# Swapping side chains on a minibinder for FdhD

The target was the formate dehydrogenase accessory sulfurtransferase FdhD from Burkholderiales.

Target sequence: MDSLAYFGEERACDVEERPAPPAQVFEAAALQRAMLDMAARQQLHGLTGAVHAAGWADSDGKLLCVREDVGRHNALDKLVGALARASIPRDGFAVVTSRASYEMVLKAARAGSPLLAAISAPTALAIQMADAAGLTLAGFVRGGKHVVYSGPQRLQCRGQV

Starting minibinder: HEDEYERRVRRVYRKLLKIIELDRKIAESDDDDFDVIDVKSAFDNEEDYRKFIRLLRRLIRAN

This is the structural model for those sequences.
């Protein structure tokens, strides 16, 4: 976090011009598939439950890259670094096995993810950050269910009644 | 002497730091309890809230 002077230099020229994430629409089933695969991998690795995971899935929900760390933010940092080196296509989305903090949303948005799927509830600041970034934020992604907190236009359920 | 703009930036930035600290504590909870605090209601007026949103957007484009 930069000094107060950095944030105070935004008078008349402060125009927000950050490009919106892609307008791609994902199927809710893809989020479920990615989260199930992540949870299965965690069961194999995390007998104590002390390890967090961050993953990148393609539009079908296939995990293309997964990183783990005892720190949830560190797991996401590892993932972002791996994506940068691997040149993985940007038509996917980020998945985490923890609550979404504002910092998790910020990092996903800076990495160019159009959507962040989390297994549990986001924080109130995370929701504000997702709105500000134009990022779709889904929580409680498990058991065939989810809650959309921001950007509902990027998420659909096929066969909804 | 600080002018009105500088006073708003200082006030909003201090509140942002408090909200970030709370965010970290809540995020470290694996409890399903959800923080229902409306972030907008933490600000006394619309101009302070608008500045807060601008600061969030600056964080997105920094680095």
């Amino acid at each position: 976090m930069d000094s107060l002077a950095y944030f105070g230099e935004e008078r008349a020229c402060d125009v927000e011009e950050r490009p919106a994430p892609p307008a791609q629409v994902f199927e809710a089933a893809a989020l479920q598939r990615a989260m199930l695969d992540m949870a299965a991998r965690q069961q194999l690795h995390g007998l104590t439950g002390a390890v967090h995971a961050a993953g990148w899935a393609d539009s079908d929900g296939k995990l293309l890259c997964v990183r783990e760390d005892v720190g949830r933010h560190n797991a996401l940092d590892k993932l972002v670094g791996a994506l940068a080196r691997a040149s993985i296509p940007r038509d996917g989305f980020a998945v985490v096995t923890s609550r979404a903090s504002y910092e998790m949303v910020l990092k996903a948005a800076r990495a160019g993810s159009p959507l962040l799927a989390a297994i549990s509830a986001p924080t109130a600041l995370a929701i504000q950050m997702a709105d500000a970034a134009g990022l779709t934020l889904a929580g409680f992604v498990r058991g065939g269910k989810h809650v959309v907190y921001s950007g509902p236009q990027r998420l659909q359920c096929r066969g909804q009644v | 002497h600080e002018d009105e703009y500088e006073r708003r930036v200082r006030r909003v930035y201090r509140k942002l730091l408090k909200i970030i600290e709370l965010d970290r504590k809540i995020a470290e909870s694996d409890d399903d309890d959800f923080d229902v605090i409306d972030v907008k209601s933490a600000f006394d007026n619309e101009e302070d809230y608008r500045k807060f949103i601008r600061l969030l957007r600056r964080l997105i484009r920094a680095n």

Nothing here was measured in the lab: all structures and binding effects are computational predictions.

## Candidate 1: L59M

Leu59, on the binder's second helix, rested against target Met1, Phe7 and Leu106, with its backbone hydrogen-bonded to Arg110. Carrying L59M, the binder was predicted to bind more strongly than the starting design, and the swap was kept.

Met59 gave up target Met1, retained the other contacts and reached Tyr102 and Met129. Its longer, flexible side chain probably fitted this hydrophobic patch better than branched leucine.

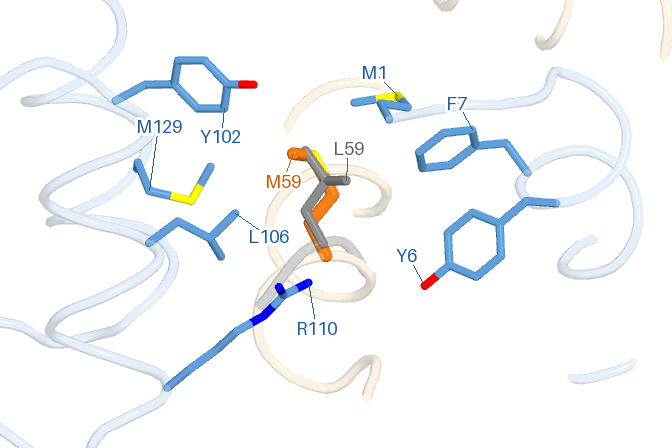
L59M near target Phe7, Tyr102, Leu106 and Met129, with the old side chain gray, the new one orange and target residues blue. Here and below, any dashes link polar atoms that lie close in one sampled model; only those that persist from model to model count as bonds in the text.

## Candidate 2: E2S

Glu2, at the start of the binder's first helix, had no lasting contact with the target. When E2S was made, predicted binding went down, so glutamate stayed.

Ser2 found no partner either. Elsewhere, binder Arg10 lost its packing against target Leu4, as did binder Arg58 against target Glu10, but nothing at position 2 explained why.

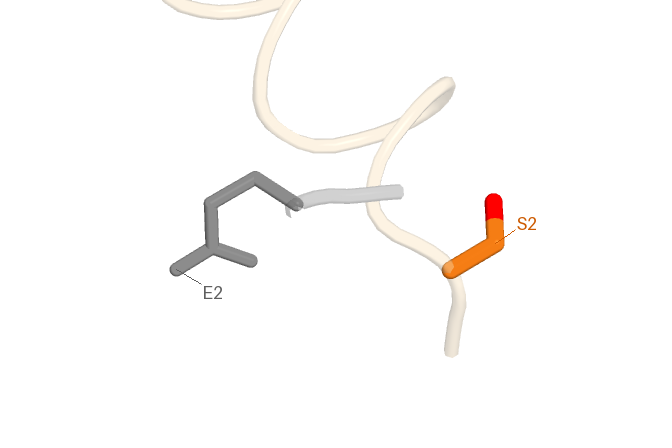
E2S, with the old binder laid onto the new pose and no target residue close enough to draw.

## Candidate 3: I20M, A27V and R57K

On the binder's first helix, Ile20 touched target Tyr102, while Ala27 met target Ser101 and made a backbone hydrogen bond to Arg72. On the second, Arg57 lay against target Ala132. With these swaps, computed binding came out stronger than for the best design so far, and all were carried forward.

Met20 added target Leu125, Val27 added packing against target Arg72, and Lys57 stayed on target Ala132. Extra nonpolar contact may have outweighed losses such as binder Asp32's salt bridge to target Arg142, though no swap could take sole credit.

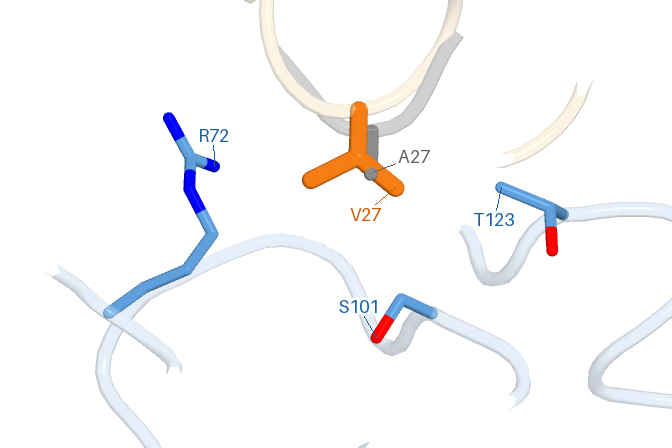
A27V beside target Arg72, Ser101 and Thr123.

## Candidate 4: R58I

Arg58, on the binder's second helix, had no steady partner at this stage. The R58I variant's predicted affinity roughly matched the best design so far, and it was not adopted.

Ile58 did not engage the target either, which may be why trading a charge for a hydrophobic group mattered little.

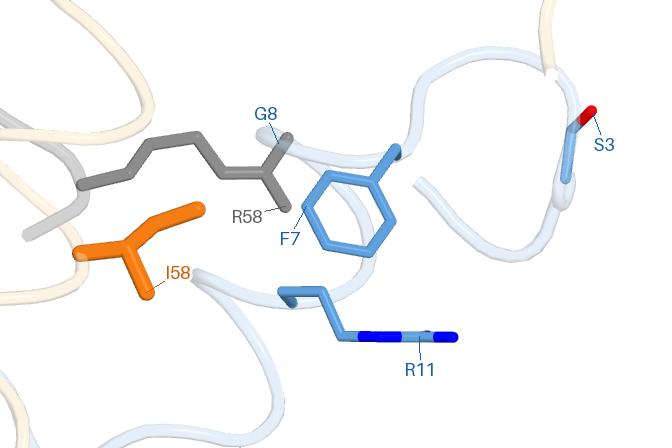
R58I with target Ser3, Phe7, Gly8 and Arg11.

## Candidate 5: V9L, M20F and D32Y

On the binder's first helix, Val9 lacked a stable contact and Met20 touched target Tyr102 and Leu125. In its loop, Asp32 hydrogen-bonded to target Ser120. Predicted binding after these swaps was sharply reduced, and they were dropped.

The variant could not be placed reliably on the target, leaving the cause uncertain. A rigid ring may have crowded position 20, or tyrosine may have disrupted the loop's hydrogen bond.

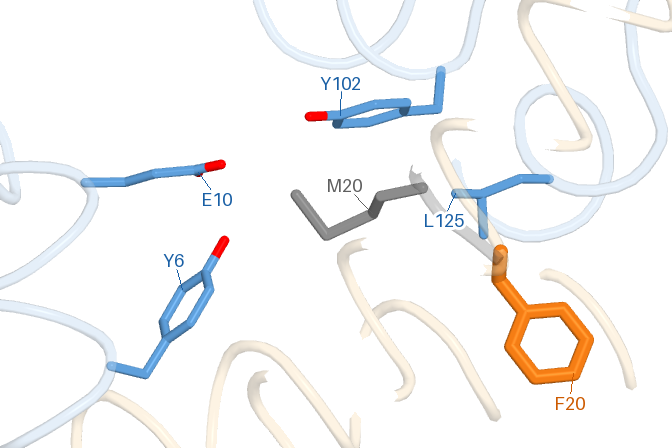
M20F laid onto the earlier design's pose, near target Tyr102 and Leu125.

## Candidate 6: M20I

This swap returned binder Met20, which lay against target Tyr102 and Leu125, to isoleucine. Carrying M20I, the binder was expected to bind about as well as the best design so far, so methionine stayed.

Ile20 touched the same residues. Either aliphatic side chain seemed to suit the site, suggesting that candidate 3's gain had not depended on methionine.

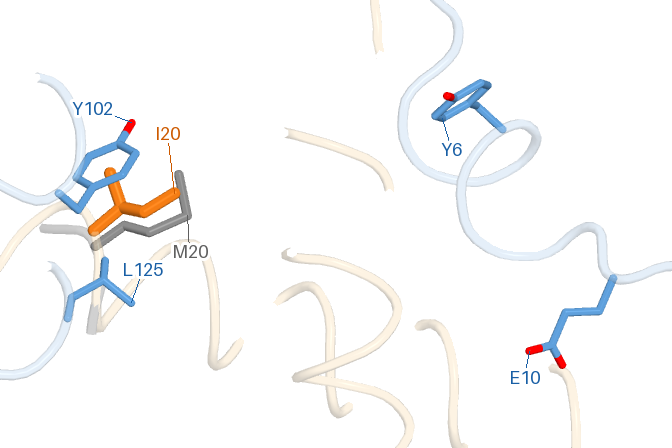
M20I with target Tyr6, Glu10, Tyr102 and Leu125.

## Candidate 7: L17H, M59S and I60K

Leu17, on the binder's first helix, had no regular target partner. Binder Met59 and Ile60 both pressed against target Leu106 and Met129, with Ile60 also covering target Ala132 and Ala133. When these swaps were made, modelled binding went down steeply, and none was kept.

No trustworthy pose emerged. A small polar serine and a charged lysine would probably cover that hydrophobic surface poorly, although His17 could also have contributed.

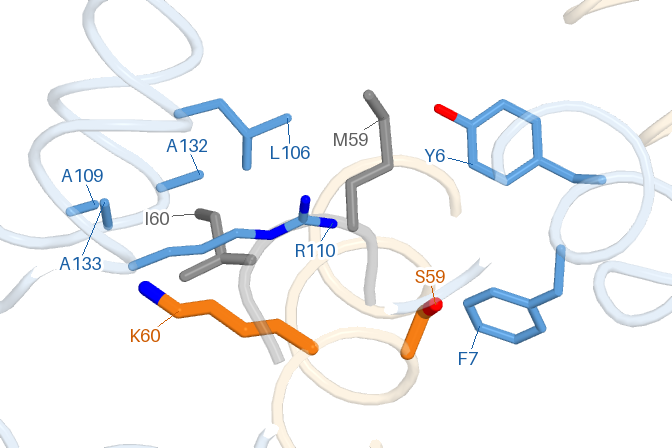
I60K and M59S laid onto the earlier design's pose, near target Leu106, Ala132 and Ala133.

## Candidate 8: E6Y, R10Y and F34Q

On the binder's first helix, Glu6 had no lasting contact and Arg10 touched target Met1. In its loop, Phe34 only grazed target Arg99 and Pro122 through Ala124. With these swaps, predicted binding came out about equal to the best design so far, which stayed in place.

Tyr6 brushed target Gly8, Tyr10 met target Leu4, and Gln34 met target Tyr149. The binder seemed to have exchanged one set of peripheral contacts for another.

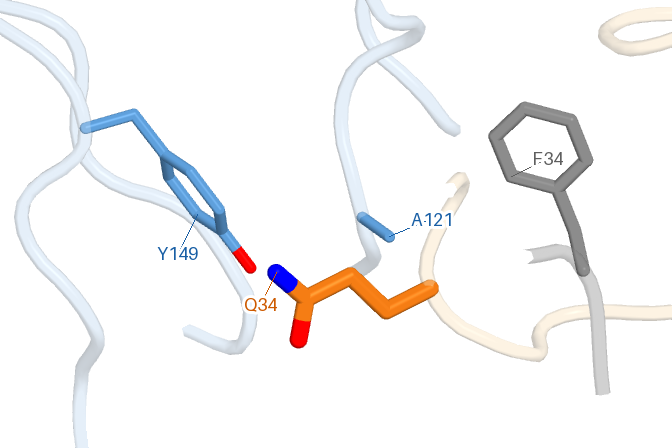
F34Q near target Ala121 and Tyr149, with the old binder laid onto the new pose.

## Candidate 9: Y49F, K57R and N63Q

On the binder's second helix, Tyr49 hydrogen-bonded to target Gln128 and Lys57 touched target Ala132. The terminal Asn63 had no steady partner. This variant's computed affinity was level with the best design so far, and it was set aside.

Phe49 lost the hydrogen bond but leaned on target Gln128, hinting that the hydroxyl was dispensable. Arg57 kept target Ala132 while approaching the like charge of target Arg18, and Gln63 remained unengaged.

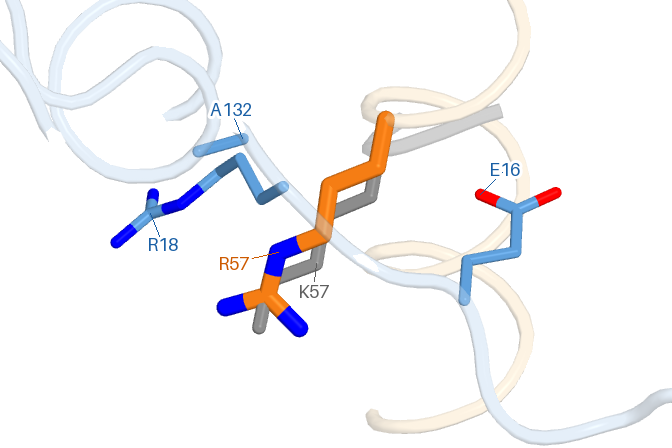
K57R near target Glu16, Arg18 and Ala132.

## Candidate 10: E6R

Binder Glu6 had no persistent target contact, and this swap reversed its charge. Predicted binding after E6R was essentially unchanged, so the best design so far stood.

Arg6 found no partner either, consistent with a position where charge mattered little.

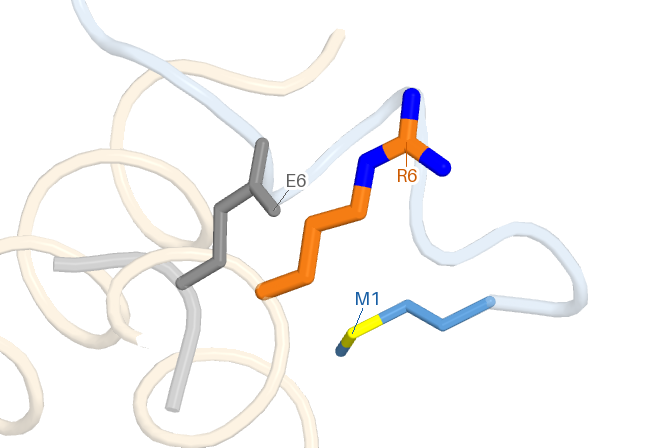
E6R with target Met1.

## Candidate 11: D30S, D31H and F52Y

In the binder's loop, Asp30 skimmed target Arg72 and Asp31 made a backbone hydrogen bond to target Arg99. Phe52, on its second helix, sat against target Leu125. Carrying these swaps, the binder was predicted to be far weaker than the best design so far, and they were discarded.

Its position on the target was uncertain. Burying a hydroxyl beside leucine could have been costly, as could removing negative charges near the target's arginines.

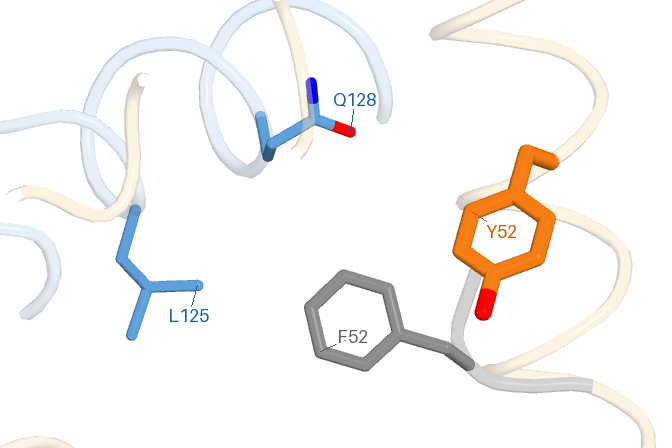
F52Y laid onto the earlier design's pose, beside target Leu125 and Gln128.

## Candidate 12: E6R, M20I and V36D

Binder Glu6 and the loop's Val36 lacked steady contacts, while Met20 touched target Tyr102 and Leu125. When these swaps were made, predicted binding went up, and this became the best design so far.

Asp36 settled against target Ala124 and hydrogen-bonded to its backbone. Ile20 touched target Leu4 and Tyr102, and Arg6 stayed free. Aspartate suits the exposed backbone NH groups at the start of a helix, where Ala124 sat. That was a plausible explanation, since E6R and M20I had each been neutral, but V36D was never tried alone.

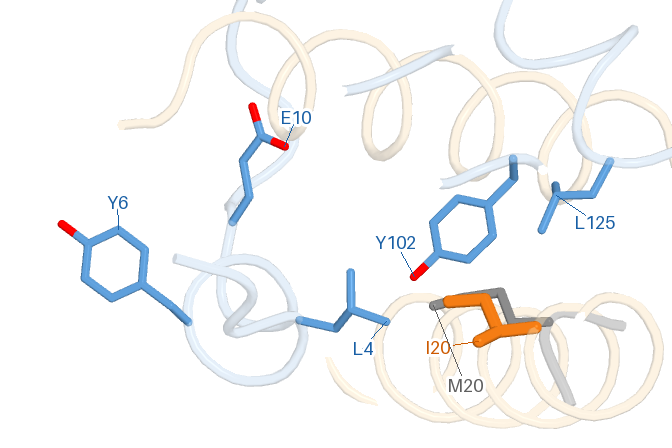
M20I near target Leu4, Tyr102 and Leu125.

## Candidate 13: Y49N, K51I and L56H

Along the binder's second helix, Tyr49 hydrogen-bonded to target Gln128, Lys51 formed a salt bridge with target Glu10, and Leu56 nestled among target Gln128, Met129 and Ala132. With these swaps, modelled binding came out much weaker than for the best design so far, and none was retained.

The binder shifted, and Asn49 and Ile51 lost their hold on the target. His56 gained hydrogen bonds to target Tyr102 and Gln128, but these apparently could not offset the lost contacts or the burial of a polar ring.

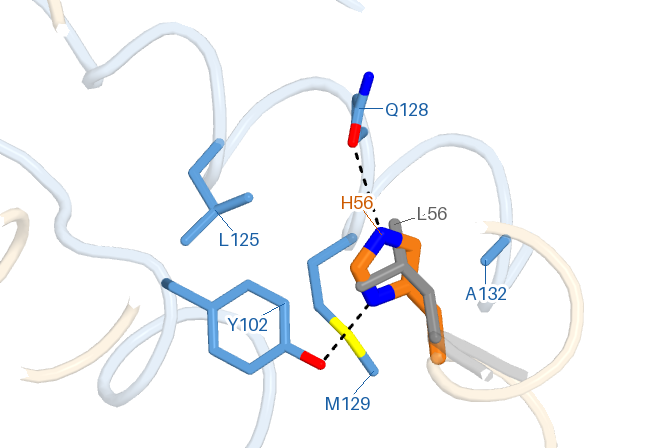
L56H among target Tyr102, Gln128, Met129 and Ala132.

## Candidate 14: Y13F, L55H and R58A

Binder Tyr13 touched target Leu4 and Ala5, hydrogen-bonding to the latter's backbone. Binder Leu55 and Arg58 lay against target Phe7, and Arg58 by now also reached target Val15 and formed a salt bridge with Glu10. This variant's predicted affinity fell far below the best design so far, and it was dropped.

Phe13 retained only target Leu4, His55 merely grazed target Phe7 and Ala12, and Ala58 had no stable contact. Together, the swaps probably loosened the grip on the target's N-terminal segment.

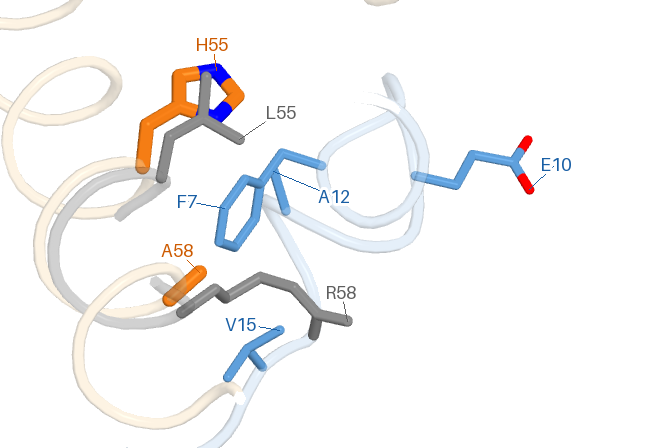
R58A and L55H near target Phe7, Glu10, Ala12 and Val15.

## Candidate 15: D36R, V39E and A62D

In the binder's loop, Asp36 bonded to target Ala124's backbone and Val39 touched target Ala124 and Gln128. In its tail, Ala62 met target Phe7 and made a backbone hydrogen bond to Arg110. Computed binding after these swaps was greatly reduced, and they were left behind.

No dependable pose was found. Arginine cannot accept a hydrogen bond as aspartate does, and the new acids may have put charge where small nonpolar groups had fitted.

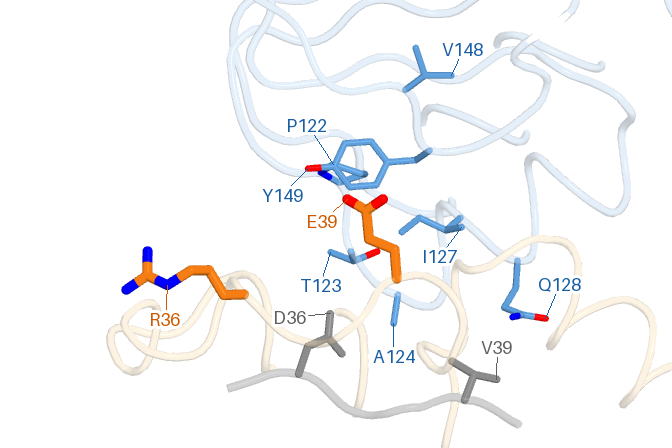
V39E and D36R laid onto the earlier design's pose, near target Ala124 and Gln128.

## Candidate 16: D32E

Asp32, in the binder's loop, now only brushed target Arg99 and Ser120. Carrying D32E, the binder was predicted to be little different from the best design so far, so aspartate stayed.

The longer Glu32 hydrogen-bonded to target Ser120, but some packing against target Leu4, Phe7 and Gly8 disappeared elsewhere. The effects may have cancelled.

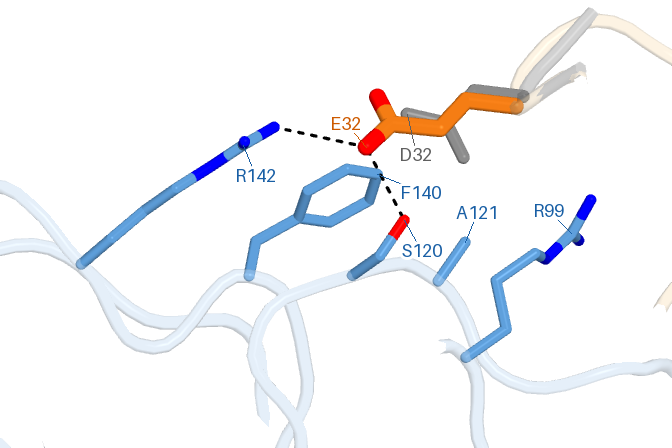
D32E near target Arg99, Ser120 and Arg142.

## Candidate 17: I26H, A62Q and N63W

Ile26, on the binder's first helix, rested on target Thr123. In its tail, Ala62 contacted target Phe7 and Arg110, and Asn63 skimmed that same arginine. When these swaps were made, predicted binding dropped steeply, and none was kept.

Without a reliable pose, the reason remained open. Histidine may have spoiled a close aliphatic fit, or the bulkier tail may have lacked room.

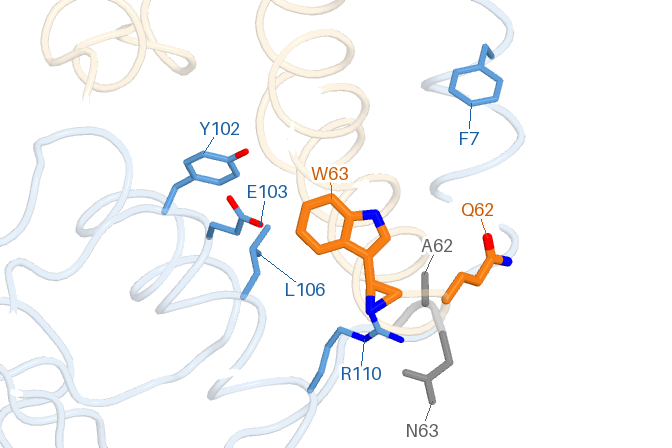
N63W and A62Q near target Phe7, Leu106 and Arg110.

## The final design

Candidate 12 was the overall best, predicted to bind far better than the start, with a confidently modelled interface. It carried E6R, A27V, V36D, R57K and L59M, with position 20 back at isoleucine.

Final sequence: HEDEYRRRVRRVYRKLLKIIELDRKIVESDDDDFDDIDVKSAFDNEEDYRKFIRLLKRMIRAN

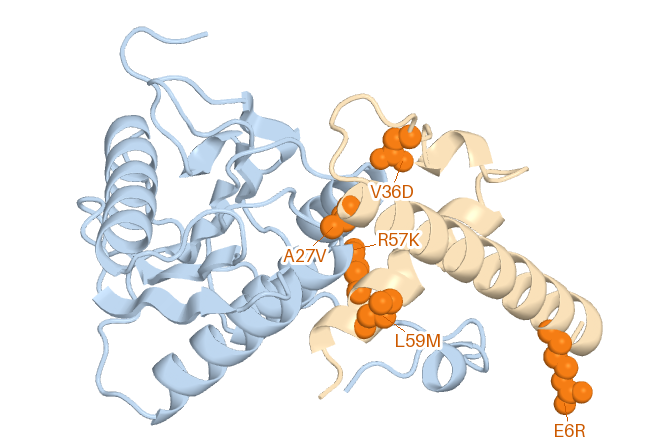
The final complex, with the target pale blue, the binder pale orange and side chains that differ from the start as orange spheres.

## What FdhD wants from a binder

The predictions favored hydrophobic cover over target Phe7, Tyr102, Leu106, Leu125, Met129 and Ala132. The binder supplied it through Phe52, Leu55, Leu56, Met59 and Ile60, with isoleucine or methionine at position 20. L59M was the only swap shown to improve predicted binding on its own.

Around that core, the favored design placed aliphatic Ile26, Val27 and Val39 against target Thr123, Ser101 and Ala124, respectively. Its polar groups had specific partners: Tyr13 and Asp36 bonded to the target's backbone, and Lys51 and Arg58 paired with target Glu10. Binder Asp23, never swapped, bonded to target Tyr102 and Thr123. Position 6 tolerated either charge.

The predictions disfavored combinations that put polar or charged groups on the hydrophobic face, or bulkier residues at binder positions 20 and 62. Every large predicted loss involved several swaps at once, so these are patterns to avoid rather than verdicts on single residues.